User: The target is the bleomycin resistance protein from Acinetobacter.

Target sequence: MDYIAANLPALDFDATRNFYAMLGFQCLYQSDVWMMLKKENLKLEFFHHPELDPKNSWHSACIRVQELSILDQAWRNLDWSAFPNACITEMQQLAEIELFCVIDINGSLLRCIQQH

Starting binder: GREEVKERFRRFFKEEARERAAAAEAAGEDGAGYLAADEEVLERFFDRIYDAVLERNPDASDLVLDAYLKQKTLHLFDKYGPNAVAFLRQQ

A model of the two together, with the target as the first chain:
Amino acid sequence: MDYIAANLPALDFDATRNFYAMLGFQCLYQSDVWMMLKKENLKLEFFHHPELDPKNSWHSACIRVQELSILDQAWRNLDWSAFPNACITEMQQLAEIELFCVIDINGSLLRCIQQH
Amino acid sequence: GREEVKERFRRFFKEEARERAAAAEAAGEDGAGYLAADEEVLERFFDRIYDAVLERNPDASDLVLDAYLKQKTLHLFDKYGPNAVAFLRQQ
Repeated sequence: MDYIAANLPALDFDATRNFYAMLGFQCLYQSDVWMMLKKENLKLEFFHHPELDPKNSWHSACIRVQELSILDQAWRNLDWSAFPNACITEMQQLAEIELFCVIDINGSLLRCIQQH
Repeated sequence: GREEVKERFRRFFKEEARERAAAAEAAGEDGAGYLAADEEVLERFFDRIYDAVLERNPDASDLVLDAYLKQKTLHLFDKYGPNAVAFLRQQ
């Protein structure tokens, strides 16, 4: 099945893998320069960027799911204090769009959007 | 604090606008509308979002505020395209 995946920066692949493991992603591949993670049909790719400033990153990706409330419940109840430079926002209703957001430990914004 | 969050928001908004303008022009369309924001427009947009988030959650961290500001910026551009700044001016 053909697909497009987000290609996001990572300061440190081991730390990034650990953060996304909390979110339920498994590592499919990791080299010194590239990493692929998967959770069900959700795929993320990372490039090594050791000079990234997470606070000033403008990287983002959309995650569109059929059952956003299930994902929200699962992720909101995790121990976010283990990753103080990451966060999850409250669920929002913006016109016709339901979403919440995550900032990962590299400063990337994940927009998690209800697919209708 | 507020000024640090505002400066990161300005960078994010301008970089995203620049990327969308470039993508529009590569597709043969006019991207200039993305780049039309002045500092007054940006400050009003920032203040509206920042103040609304803190009113609802006074303990919101700078990181959470960054997330809301980035999300609102992307939503604005997604919804209004090159007319996004014109829409903001009318608010």

All structures and binding effects here are predictions from modelled interfaces, not measurements.

In the first round, what happens with Y to F at position 68 and K to M at position 79 of the binder?

Expert: Predicted binding is essentially unchanged, so the starting binder remains the working design. F68 still rests against the target's T89 and Q92 but, lacking a hydroxyl, loses the hydrogen bond to the E90 backbone. K79 only grazes target A95, and M79 makes no lasting contact.

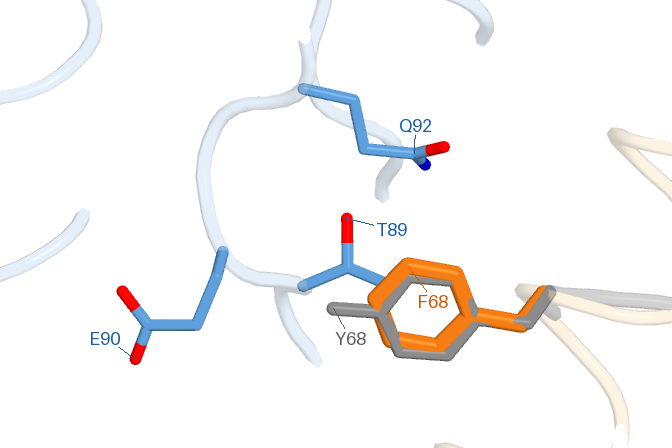
Y to F at position 68 beside T89, E90 and Q92, with the old side chain gray, the new one orange and target residues blue. Only one of the repeated predictions is pictured each time, with dashes for its possible hydrogen bonds; only those that persist from model to model count as bonds in the text.

User: What about L to Y at position 63 with H to Y at position 75?

Expert: Predicted binding is greatly reduced. L63 nestles against the target's N85, A86, C87 and I103, while H75 touches target L94. The variant cannot be placed reliably. Tyrosine may be too bulky at 63, but neither swap can be singled out.

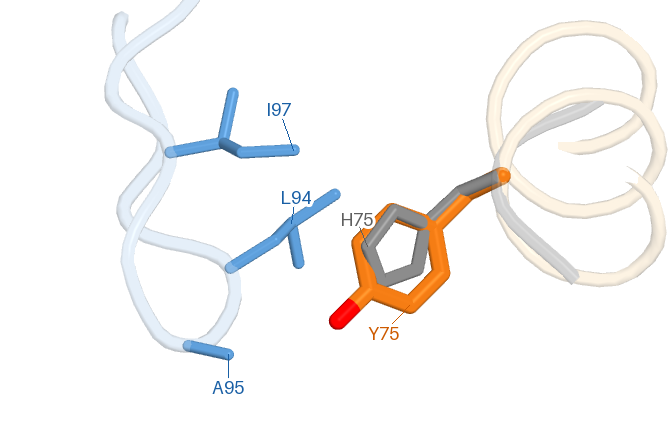
H to Y at position 75, overlaid on the earlier pose near target L94, A95 and I97.

User: And F to I at position 12?

Expert: This comes out behind in the prediction. F12, in the binder's first helix, lies against W58 in a target loop. With isoleucine, the binder sits differently and that contact disappears.

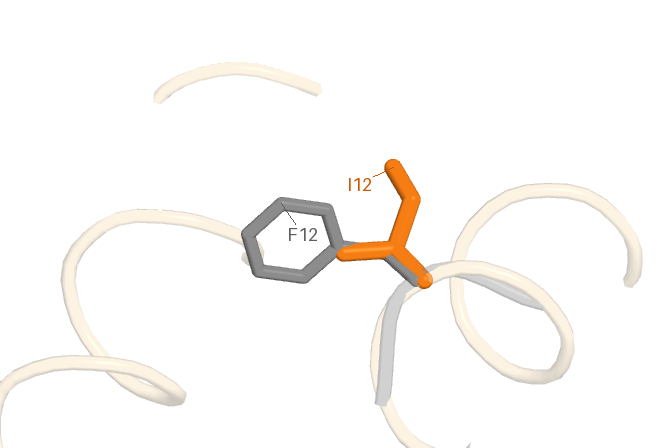
F to I at position 12, with the old binder overlaid on the new pose.

User: How do E to I at position 15 and L to I at position 63 fare?

Expert: The variant is expected to be a much weaker binder. E15 normally touches target W58, and L63 meets the target's patch around C87. With no dependable pose, it is unclear which isoleucine causes trouble.

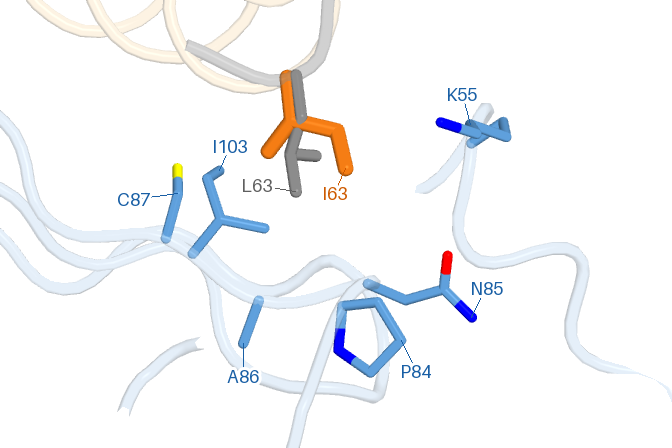
L to I at position 63, overlaid on the earlier pose near target N85, A86, C87 and I103.

User: What about R to L at position 8 with E to F at position 15?

Expert: Predicted binding is reduced. R8 touches target K55 despite their shared positive charge, and E15 touches target W58. The binder shifts, and neither replacement stays in contact with the target.

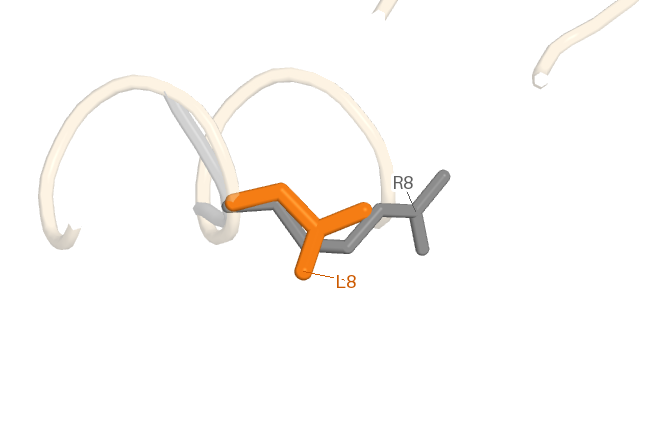
R to L at position 8, with the old binder overlaid on the new pose.

User: What does D to W at position 78 do?

Expert: It is expected to hurt badly. D78, in the binder's fourth helix, forms a salt bridge with target R111. Trading that charge for a bulky ring probably explains why no convincing pose emerges.

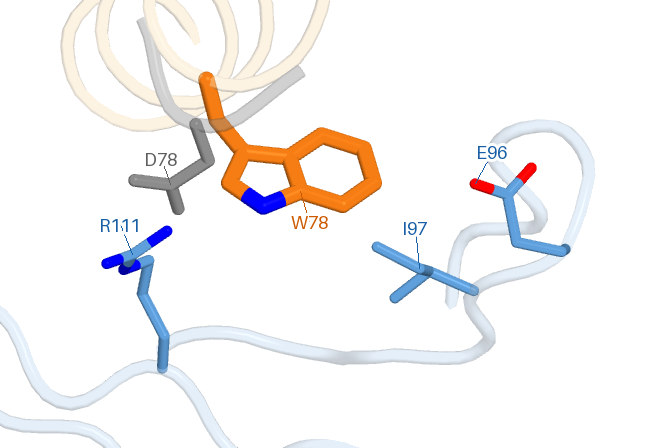
D to W at position 78, near target E96, I97 and R111.

User: And R to P at position 8 with L to F at position 63?

Expert: The pair comes out behind in the prediction. In an altered pose, position 8 leaves target K55 and position 63 leaves the target's C87 patch. Proline may disturb the helix, or phenylalanine may fit poorly.

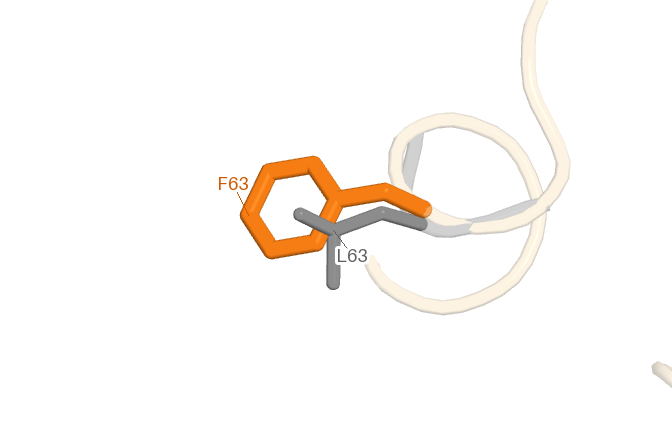
L to F at position 63, with the old binder overlaid on the new pose.

User: What about K to R at position 70 with H to F at position 75?

Expert: Predicted binding is improved, and this becomes the working design. K70 hydrogen bonds to the target's S57 backbone. R70 keeps that bond, reaches the backbone of target H59 and G107, and rests against L109, plausibly thanks to arginine's broad array of hydrogen bond donors. F75 meets target L94 as histidine does, but with a more hydrophobic ring. Either swap could supply the gain.

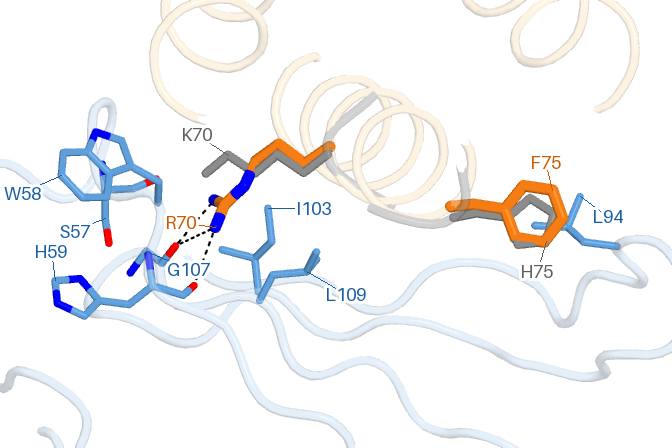
K to R at position 70 and H to F at position 75, near target S57, H59, L94, G107 and L109.

User: How does E to F at position 15 fare alone?

Expert: It comes out ahead in the prediction and is carried forward. Both side chains touch target W58, but an aromatic ring probably suits tryptophan better than a carboxylate does, even though binder R11 stops leaning on target N56. The earlier setback involving this swap may reflect its companion at position 8 or the older design.

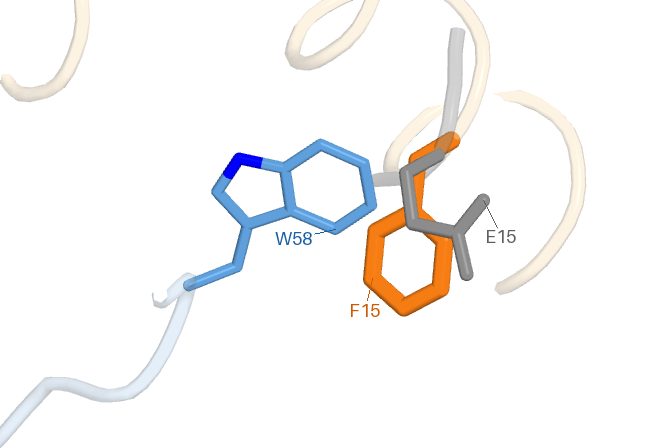
E to F at position 15, beside target W58.

User: And F to Q at position 15 with F to V at position 75?

Expert: Predicted binding is sharply reduced, with no trustworthy pose. F15 covers target W58, and F75 now spans target L94 and I97. Removing both rings probably strips hydrophobic contact from both helices.

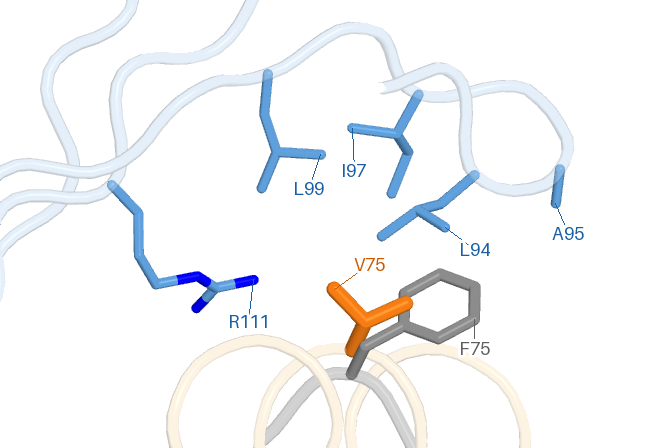
F to V at position 75, near target L94, I97 and L99.

User: What about F to A at position 12 with K to N at position 72?

Expert: This is expected to be a stronger binder and becomes the working design. A12 still touches target W58. K72 lies against target L94, whereas N72 only brushes it and Q92. Binder R70 trades its bond to target S57 for contact with W58, and binder Q71 gains a hydrogen bond to target R111. Smaller side chains may let the interface resettle, though the swaps' effects cannot be separated.

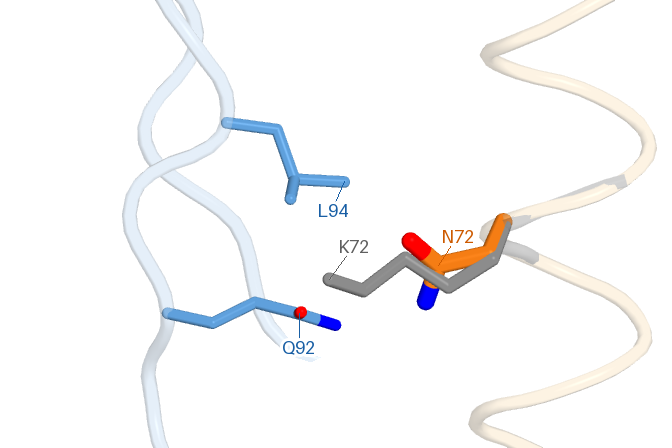
K to N at position 72, near target Q92 and L94.

User: What comes of a round with R to K at position 8 and Y to F at position 68?

Expert: Together they are expected to hurt. K8 goes from pressing against target K55 to bonding with its backbone, and touches W58. F68 again loses the hydrogen bond to target E90, while binder R11 replaces R70 against target W58. Since the swap at 68 is tolerated in the first round, the contacts offer no clear cause.

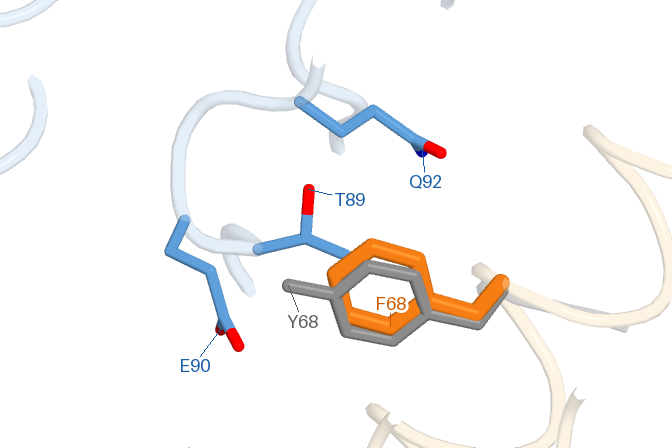
Y to F at position 68, near target T89, E90 and Q92.

User: And R to W at position 8 with F to K at position 75?

Expert: They come out far behind in the prediction, without a reliable pose. Lysine puts a charge where F75 meets the target's hydrophobic L94 and I97, a likely mismatch. A bulky tryptophan replacing R8 beside target K55 could also contribute.

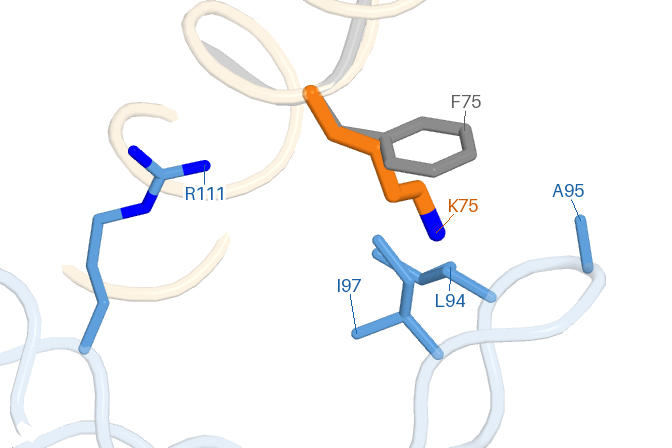
F to K at position 75, overlaid on the earlier pose near target L94 and I97.

User: What does F to Q at position 15 do alone?

Expert: Predicted binding is reduced. Q15 still reaches target W58, but a polar amide is probably a poorer partner than a ring. Binder R11 also moves against W58, while binder R70 leaves it and bonds to the target's S57 backbone again.

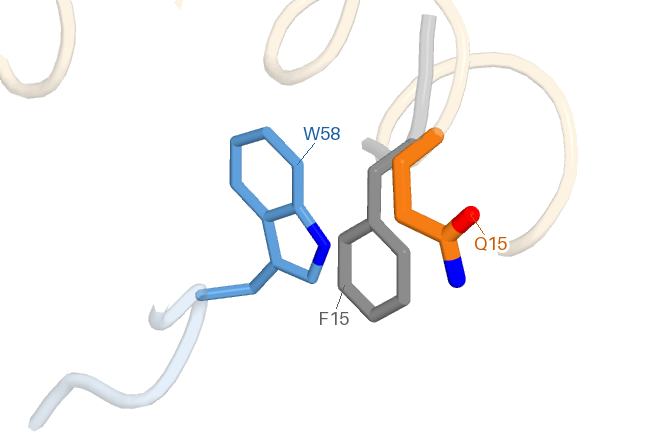
F to Q at position 15, beside target W58.

User: How about R to E at position 70?

Expert: The expected result is a far weaker binder, with no settled placement. R70 touches the target's W58 and L109 and hydrogen bonds to its backbone at H59 and G107. Glutamate is shorter and, unlike arginine or lysine, cannot donate such bonds, which likely explains the drop.

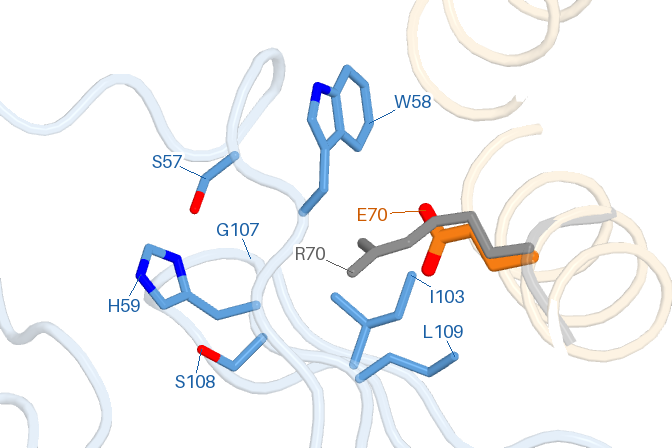
R to E at position 70, overlaid on the earlier pose near target W58, H59, G107 and L109.

User: And L to E at position 74?

Expert: Predicted binding is about the same, so the working design keeps leucine. E74 preserves L74's contact with target R111, adding a salt bridge to it and a hydrogen bond to target S60. Offsetting costs are possible, as binder R20 approaches the similarly charged R111 and binder R8 stops resting on target K55.

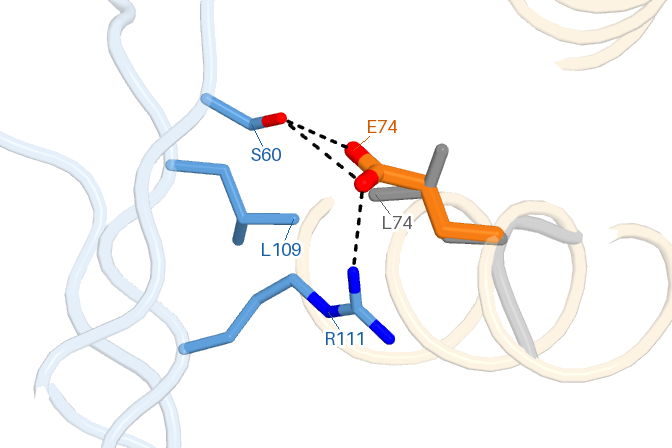
L to E at position 74, near target S60, L109 and R111.

User: What about R to E at position 70 with L to Y at position 74?

Expert: Predicted binding is greatly reduced, and no credible pose appears. Losing R70's backbone bonds is probably enough, given that swap's result alone, so the effect of tyrosine replacing leucine beside target R111 is unknown.

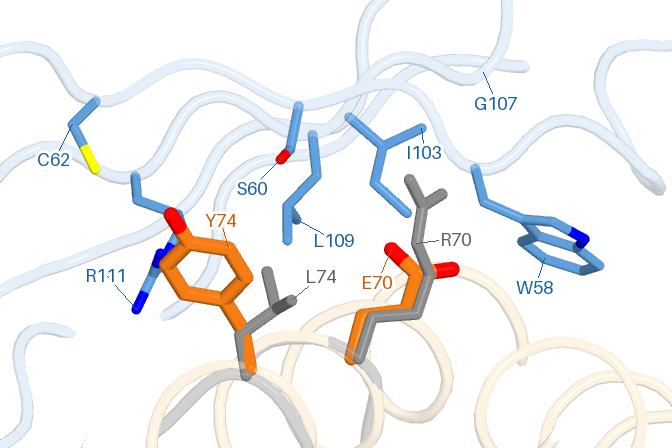
R to E at position 70 and L to Y at position 74, overlaid on the earlier pose near target W58, G107, L109 and R111.

User: Which design is best overall, and what does this target want?

Expert: The best in the predictions is: GREEVKERFRRAFKFEARERAAAAEAAGEDGAGYLAADEEVLERFFDRIYDAVLERNPDASDLVLDAYLRQNTLFLFDKYGPNAVAFLRQQ

It carries A12, F15, R70, N72 and F75, has a confidently modelled interface, and is expected to be a much stronger binder than the starting design.

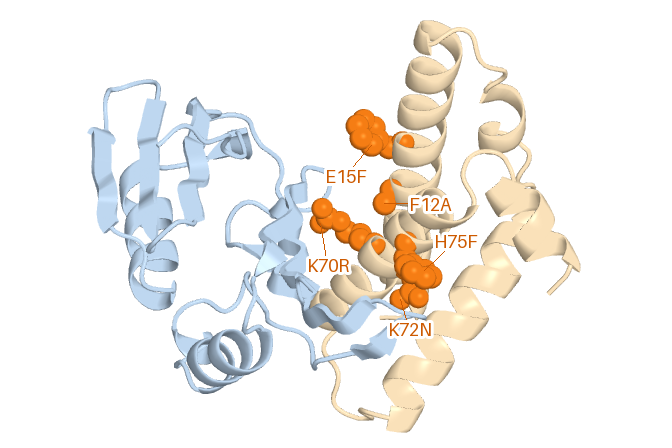
The final complex, with the target pale blue, the binder pale orange and changed side chains as orange spheres.

On the binder's first helix, the predictions favor an aromatic ring at 15 against target W58. Alanine suffices at 12, at least alongside N72.

On the fourth helix, they favor arginine at 70 for the target's backbone at H59 and G107, phenylalanine at 75 over target L94 and I97, and aspartate at 78 facing target R111. Leucine at 63 is worth keeping against the target's C87 patch, though the evidence for 63 and 75 comes only from paired swaps. Position 74 accepts leucine or glutamate.

The predictions argue against negative charge at 70, tryptophan at 78, glutamine at 15 and isoleucine at 12, and, less certainly, against small or charged side chains at 75.